# Engineering a nanobody against a peptidase inhibitor family I36 protein

The target was a peptidase inhibitor family I36 protein from *Streptomyces*.

Target sequence: MTSTRNSRIAAMAAGGVLALTAALGSGAGAASAGERAWAGCERGEICVYSGPGGTGTRCDWYPDDPDWLTGAETCTIRVRSIWNNGEAGGFDDVKFYFDTDYRNYYACARNQWRGETGPDAGVKLRSHRWSKTC

Starting nanobody, numbered sequentially along the chain: QVQLVESGGGLVQAGGSLRLSCAASGFTFDNYIVHWYRQAPGKEREWVAAINWSSGSTHYADSVKGRFTISRDNAKNTVYLQMNSLKPEDTAVYYCNVIDADFGKNGEGYWGQGTQVTVSS

Folding the sequences together gives this model.
């Protein structure tokens, strides 16, 4: 029987247009996007960048990520800048952590804040989660 | 006004110890992070250690784990870096940096002017 739980497949079906755009950009788009400030941070995402002012290599997520080095999104950069482009709402701030599983709290980016972490070399982070408050 | 003053640097023989201090004033932050960085002549600035003031969480660069300890004294509004088993490679100007951990509330970080550590062989 080819029955699949519709909760996740329905999300893929509803995002069929999104899946096509994601597939088109998965390999080729990464080469040049890093020079435009704040490029590629979609509405609803938390985005981190290896360069100042939203430049360099980007990692982005819609959900929490308990381990940046595993799962659907992997992120190995040292973070120099951040944009919380999340939708305003209850859990619309983002907490970042030095270690996996939300351990060793680093800092919190308020909804719609974008700016720099401060250190020229960037900070190495391992997890983040959405939060109601900072 | 915010003011950061590092102290405790100096000349020490390899294998020795130093304790650096970063005294901070003018903060109204509920939550902030204190970093230690170092920079040797002709090198890029290197992160060394961090402490989140309110939670007490600490984190260290691999090159200093087990040798350096970051701590704080709330009553004196001061952060310390205890540096043991010092090596010539630890020679650098050491800077403290204080930033608000709540990005978008107060927004800005501050740097001290640095203190020189020289480890002789």
């Amino acid at each position: 029987m080819t029955s699949t739980r519709n909760s996740r497949i329905a999300a893929m079906a509803a995002g069929g247009v999104l899946a096509l755009t994601a597939a088109l950009g998965s390999g080729a788009g990464a080469a040049s996007a890093g020079e435009r400030a704040w490029a590629g941070c979609e509405r609803g995402e938390i985005c981190v960048y290896s360069g100042p002012g939203g430049t360099g290599t980007r990692c982005d997520w819609y959900p929490d990520d308990p381990d940046w080095l595993t799962g659907a999104e992997t992120c190995t950069i040292r973070v120099r800048s951040i944009w919380n482009n999340g939708e305003a709402g209850g859990f619309d701030d983002v907490k970042f952590y030095f270690d996996t599983d939300y351990r060793n709290y680093y800092a919190c980016a308020r909804n719609q804040w974008r700016g720099e972490t401060g250190p020229d070399a960037g900070v190495k982070l391992r997890s983040h989660r959405w939060s109601k408050t900072c | 006004q915010v003011q950061l003053v590092e102290s405790g640097g100096g000349l020490v023989q390899a294998g020795g110890s130093l304790r650096l201090s970063c005294a901070a004033s003018g903060f109204t932050f509920d939550n902030y992070i204190v970093h230690w960085y170092r920079q040797a002549p002709g090198k890029e600035r290197e992160w060394v250690a961090a402490i989140n003031w309110s939670s007490g969480s600490t984190h260290y660069a691999d090159s200093v784990k087990g040798r350096f300890t970051i701590s704080r004294d709330n009553a004196k509004n001061t952060v310390y870096l205890q540096m043991n088993s010092l090596k010539p490679e630890d020679t650098a100007v050491y800077y403290c940096n204080v930033i608000d951990a709540d990005f978008g509330k107060n927004g800005e970080g501050y740097w001290g002017q640095g203190t020189q550590v020289t480890v002789s062989s």

All structures and binding effects described here were computed, and none was measured.

## The CDR3 loop

The first design changed Phe103 to Ile in CDR3 of the starting binder, which served as the initial template. Provided this replacement was present, the predicted hold on the target loosened greatly. Phe103 had lain against the target's Tyr106, Ala107, Cys108, Ala109 and Trp113, and its backbone had formed hydrogen bonds with the backbones of target Cys108 and Arg110. The isoleucine variant could not be placed reliably on the target. Isoleucine is hydrophobic but short and branched near the backbone, so it probably lacked the reach and flat surface of the ring. The template was retained.

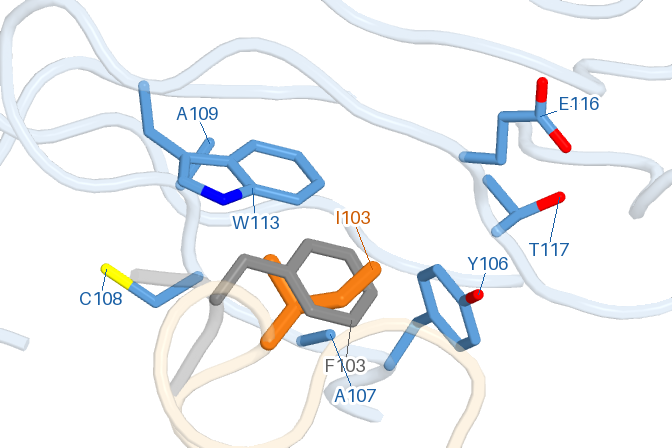
Phe103 to Ile, with the old side chain in gray, the new one in orange, and target residues including Tyr106, Cys108 and Trp113 in blue. Here and below, any dashes link polar atoms that lie close in one sampled model; the text goes by what most predictions agree on, which may be fewer bonds.

The next design changed Phe103 to Trp. Grafting this replacement onto the template left its predicted grip about the same. Tryptophan preserved the backbone hydrogen bonds and the neighbors of the phenylalanine, and also reached the target's Ile82 and Thr117. The site evidently had room for a larger ring, but the added contacts brought no clear benefit, and Phe103 stayed.

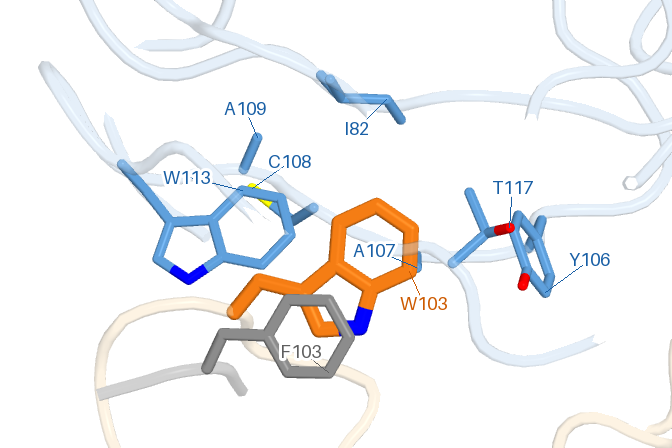
Phe103 to Trp near target Ile82, Tyr106, Trp113 and Thr117, with the old binder laid onto the new pose.

## CDR2 beside target Phe98 and Tyr105

With His59 changed to Asn in CDR2, the design was predicted to rank above the template as a binder. Both residues rested against the target's Phe98, so the contacts did not explain the difference. A smaller polar side chain may simply have fitted more easily beside that ring. The Asn59 design became the template.

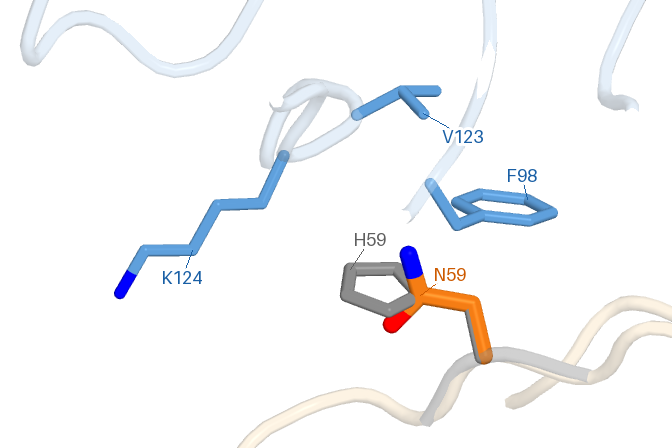
His59 to Asn near target Phe98, Val123 and Lys124, with the old binder laid onto the new pose.

Changing Ser55 to Asp, also in CDR2, led to a loss of predicted affinity. Serine had lain against the target's Tyr105 and formed a hydrogen bond with its backbone, whereas aspartate only grazed that residue. Binder His35 also lost contact with target Pro119, and binder Asp62 lost its salt bridge with target Arg78. A carboxylate is costly to strip of water, which may have kept it from settling against the tyrosine. The replacement was discarded.

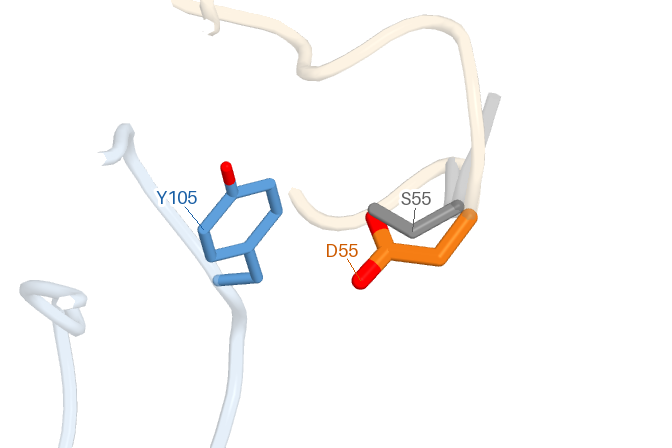
Ser55 to Asp beside target Tyr105, with the old binder laid onto the new pose.

Another design changed Ser55 to Phe, which, per the model, probably left recognition of the target intact. Phenylalanine gave up the hydrogen bond but remained against target Tyr105. Elsewhere, binder Ile33 reached target Ala107 and binder Arg45 formed a salt bridge with target Asp120, while contacts with target Pro119 and the salt bridge to target Arg78 were lost. Together, the replacements at position 55 suggested that staying close to the tyrosine mattered more than the hydrogen bond. The template kept Ser55.

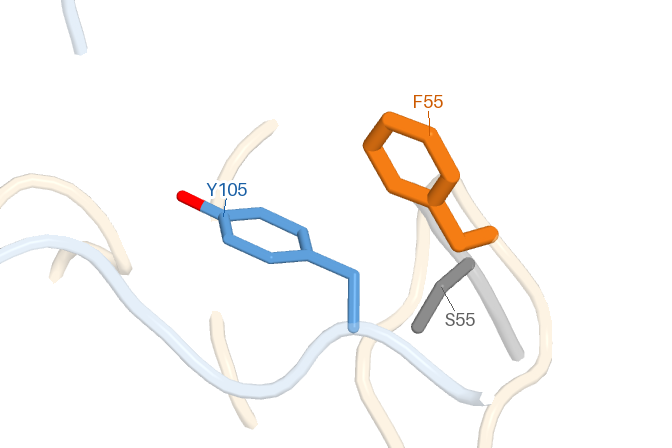
Ser55 to Phe beside target Tyr105.

## CDR3 beside target Arg110

The following design changed Gly104 to Ile in CDR3. Once this replacement was present, the modelled hold on the target loosened. Glycine had made only glancing contact with the target's Arg110 and Trp113, and isoleucine merely brushed Arg110. Other contacts shifted: the binder gained hydrogen bonds to target Asn104 and a salt bridge to target Asp120, but its Ser57, Asp62 and Ala101 parted from the target's Phe98, Arg78 and Ala107, respectively. Glycine may have allowed a loop shape that a branched residue could not easily adopt, and it was retained.

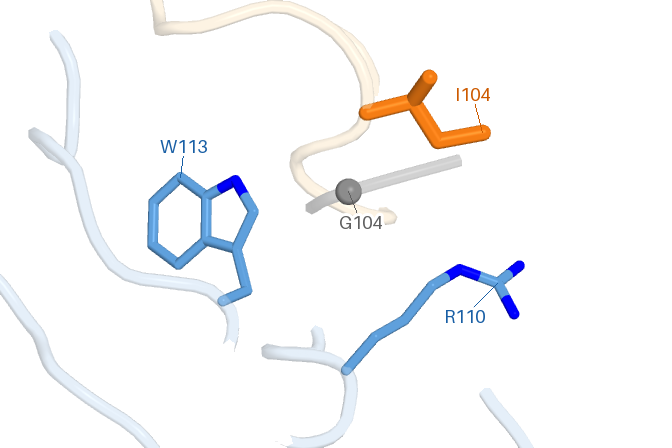
Gly104 to Ile near target Arg110 and Trp113.

## CDR1 and CDR2 against the aromatic patch

Grafting the replacement of Ala50 by Leu onto the template greatly improved its predicted grip on the target. Alanine at this CDR2 position had made no lasting contact, whereas leucine reached the target's Phe98 and Tyr106. The longer nonpolar side chain probably filled a gap beside these rings and shielded them from water, outweighing the lost contact between binder Ala101 and target Ala107. This design, carrying Leu50 and Asn59, became the template.

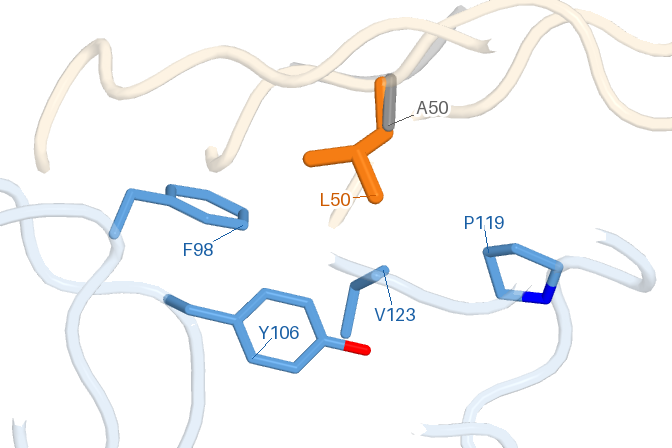
Ala50 to Leu among target Phe98, Tyr106, Pro119 and Val123.

With Asn52 changed to Phe in CDR2, the binder was expected to rank far below the template. Asparagine had formed a hydrogen bond with the backbone of target Tyr106. Phenylalanine, whose side chain cannot make that bond, leaned on target Tyr105 instead. Binder Ser55 lost its hydrogen bond and packing with that tyrosine, and binder Ser57 lost contact with target Asn104, suggesting that the ring had crowded out its neighbors. Asn52 was kept.

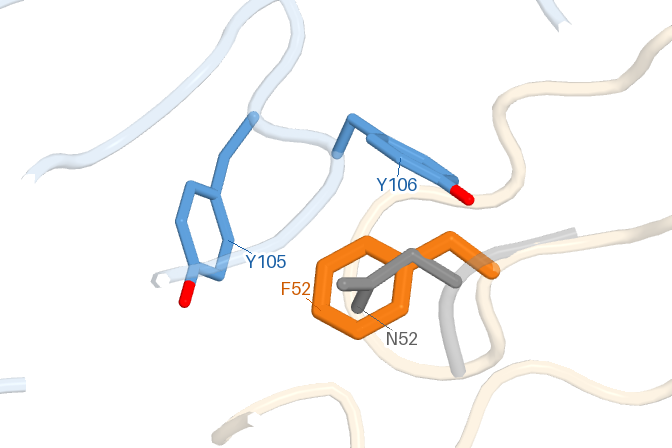
Asn52 to Phe beside target Tyr105 and Tyr106.

In CDR1, changing Ile33 to Val gave roughly equal predicted affinity. Valine, one carbon smaller, still met the target's Tyr106, which appeared sufficient here. Binder Ser55 lost its packing against target Tyr105, and binder Phe103 lost its backbone hydrogen bond to target Arg110, without evident cost. The template kept Ile33.

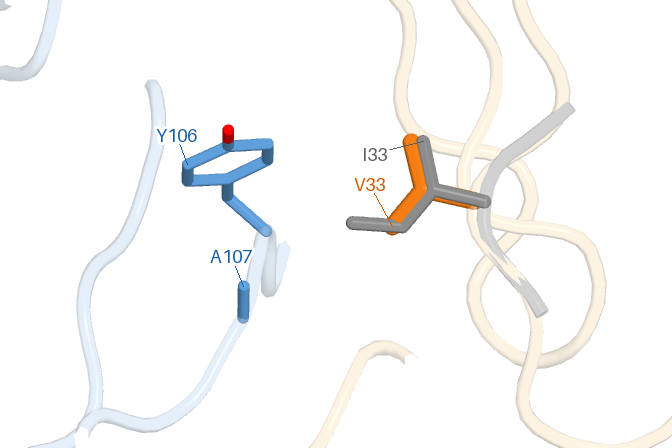
Ile33 to Val near target Tyr106 and Ala107.

Back in CDR2, a design changed Thr58 to Val. According to the model, recognition of the target was probably unaffected. These similarly shaped residues both lay at the fringe of target Phe98, so exchanging a hydroxyl for a methyl group presumably altered little at the interface. The replacement was not carried forward.

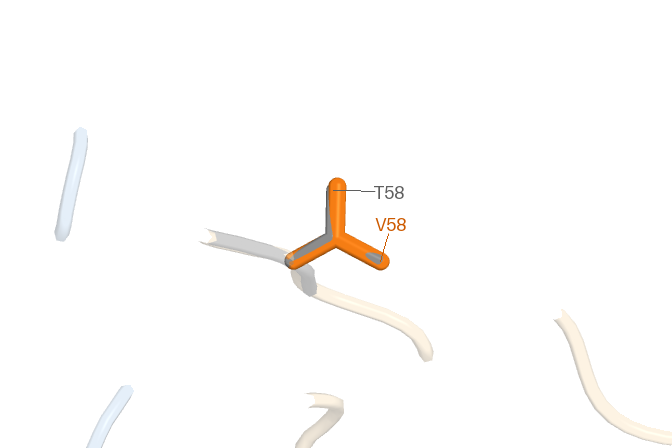
Thr58 to Val, with no target residue close enough to be drawn.

The next design changed Leu50 to Glu. Provided glutamate occupied this position, the computed hold on the target was far looser. Leucine's contacts with the target's Phe98 and Tyr106 disappeared, and glutamate lay against target Pro119 instead. Binder Ala101 regained target Ala107, but binder Trp47 lost its backbone hydrogen bond to target Asp120, and binder Ser55 and Ser57 lost packing contacts. A charged group was probably poorly suited to the nonpolar space between the rings. Leu50 remained.

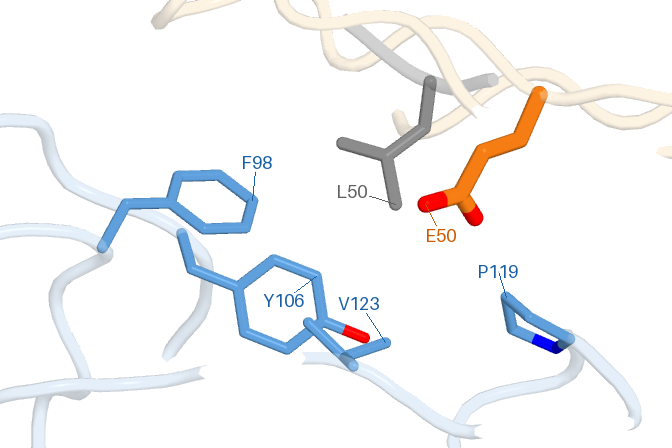
Leu50 to Glu among target Phe98, Tyr106, Pro119 and Val123.

Another design changed Asn59 to Ser. Grafted onto the template, this replacement left the predicted grip essentially unchanged. In this template, asparagine touched target Phe98 and also formed a hydrogen bond with the backbone of target Lys124. Serine kept only the contact with Phe98. The hydrogen bond therefore seemed dispensable, consistent with asparagine's earlier advantage over histidine arising from its smaller size. Asn59 stayed.

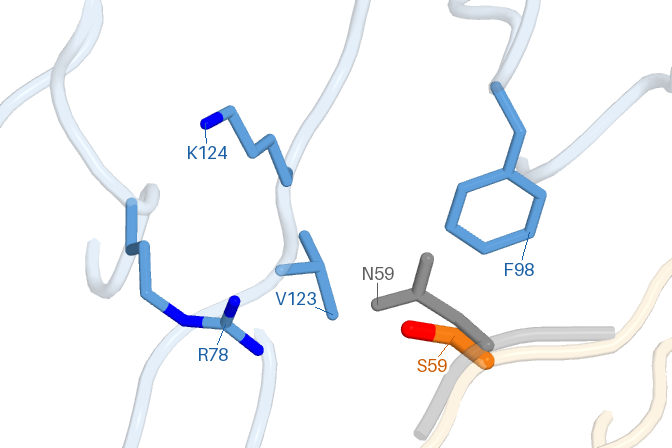
Asn59 to Ser near target Arg78, Phe98, Val123 and Lys124.

With Asn52 changed to Trp, the design ranked far below the template in predicted binding. Where asparagine had bonded only to the backbone of target Tyr106, tryptophan formed hydrogen bonds with the backbones of both Tyr105 and Tyr106 and lay against both residues. However, binder Leu50 lost target Phe98, and binder Ser55 lost its interactions with target Tyr105. As with phenylalanine, a bulky residue apparently made its own contacts at the expense of those around it. The template was unchanged.

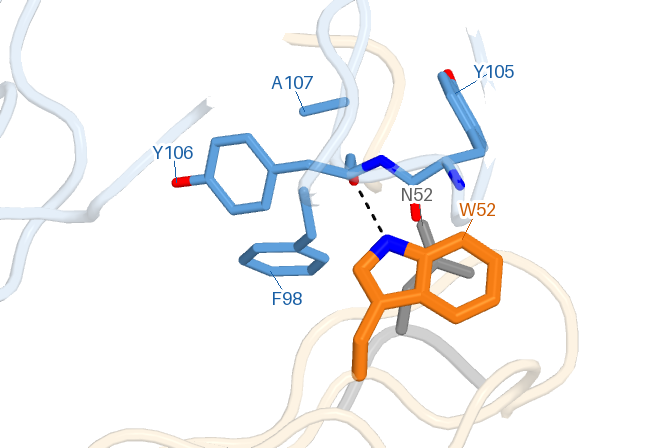
Asn52 to Trp near target Phe98, Tyr105, Tyr106 and Ala107.

## CDR3 along the target strand

Changing Phe103 to Asp produced a large loss of predicted affinity. In this template, the ring touched the target's Ile82, Trp113 and the strand from Tyr106 to Ala109. No dependable bound arrangement emerged for the aspartate variant, so its contacts could not be examined. A short, charged side chain was presumably unable to cover this largely nonpolar surface. The replacement was dropped.

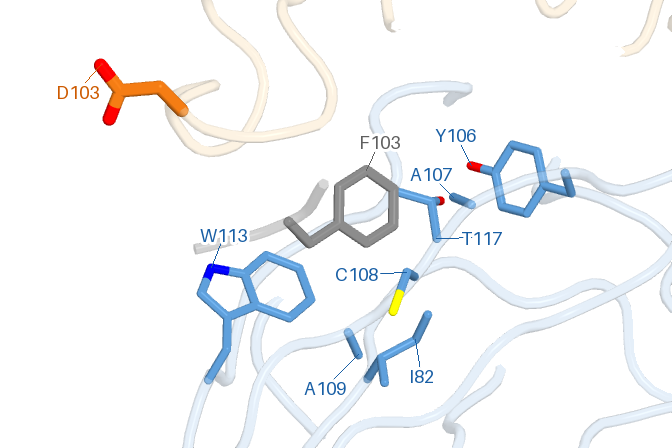
Phe103 to Asp near target Ile82, Tyr106, Cys108 and Trp113, with the variant laid onto the earlier design's pose.

A further design changed Phe103 to Arg. Per the model, this probably preserved recognition of the target. Arginine lost several of the ring's contacts, but kept the backbone hydrogen bonds with target Cys108 and Arg110, lay against target Cys108 and Trp113, and added a hydrogen bond to the backbone of target Glu116. Its long chain and flat guanidinium group may have stood in for a ring, implying that reach and shape counted for more here than hydrophobicity alone. Phe103 was retained.

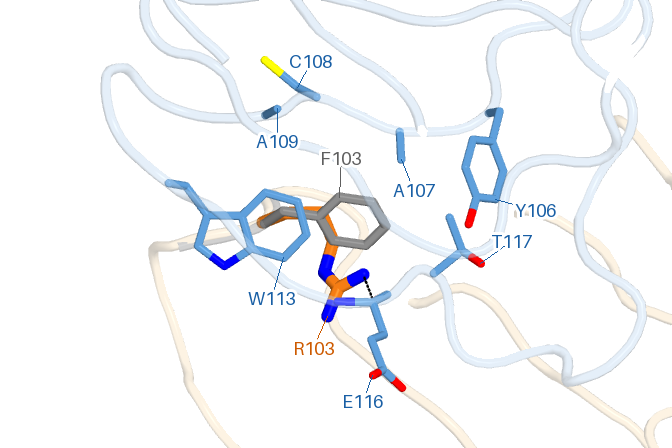
Phe103 to Arg near target Cys108, Trp113 and Glu116.

## The complete interface

The best design overall combined Ala50 to Leu with His59 to Asn. It was predicted to bind far better than the starting nanobody, and its interface was modelled with confidence.

Final sequence: QVQLVESGGGLVQAGGSLRLSCAASGFTFDNYIVHWYRQAPGKEREWVALINWSSGSTNYADSVKGRFTISRDNAKNTVYLQMNSLKPEDTAVYYCNVIDADFGKNGEGYWGQGTQVTVSS

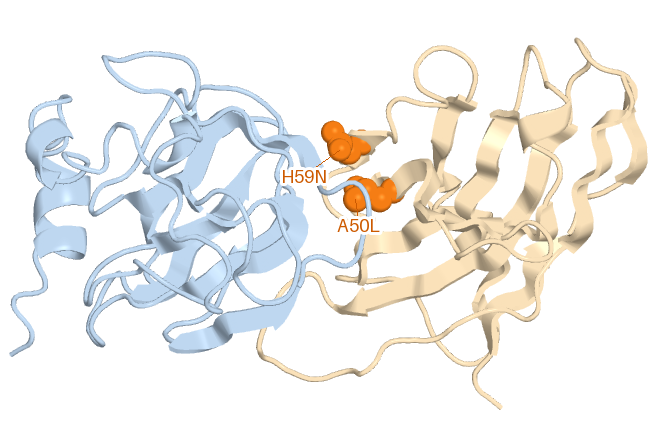
The whole final complex, with the target in pale blue, the binder in pale orange, and the replaced side chains Leu50 and Asn59 as orange spheres.

The predictions favored a binder that covered the target's Phe98, Tyr105 and Tyr106 with closely fitting side chains. On the binder, this meant nonpolar leucine at position 50, compact hydrogen-bonding asparagine at 52, and a small polar residue such as asparagine or serine at 59. Isoleucine or valine served at 33, and serine or phenylalanine at 55.

In CDR3, they favored backbone pairing with target Cys108 and Arg110, a large side chain with a flat end at 103 (phenylalanine, tryptophan or arginine), and glycine at 104. Binder Asp62 and Asp102 formed salt bridges with target Arg78 and Arg110, and binder His35, Tyr37 and Trp47 met the target loop around Pro119, although none of these binder positions was varied.

The replacements to avoid, by prediction, were acidic residues at 50, 55 or 103, bulky aromatic rings at 52, and isoleucine at 103 or 104. Added bulk was favored where it appeared to fill an empty space, and disfavored where it disturbed neighboring contacts.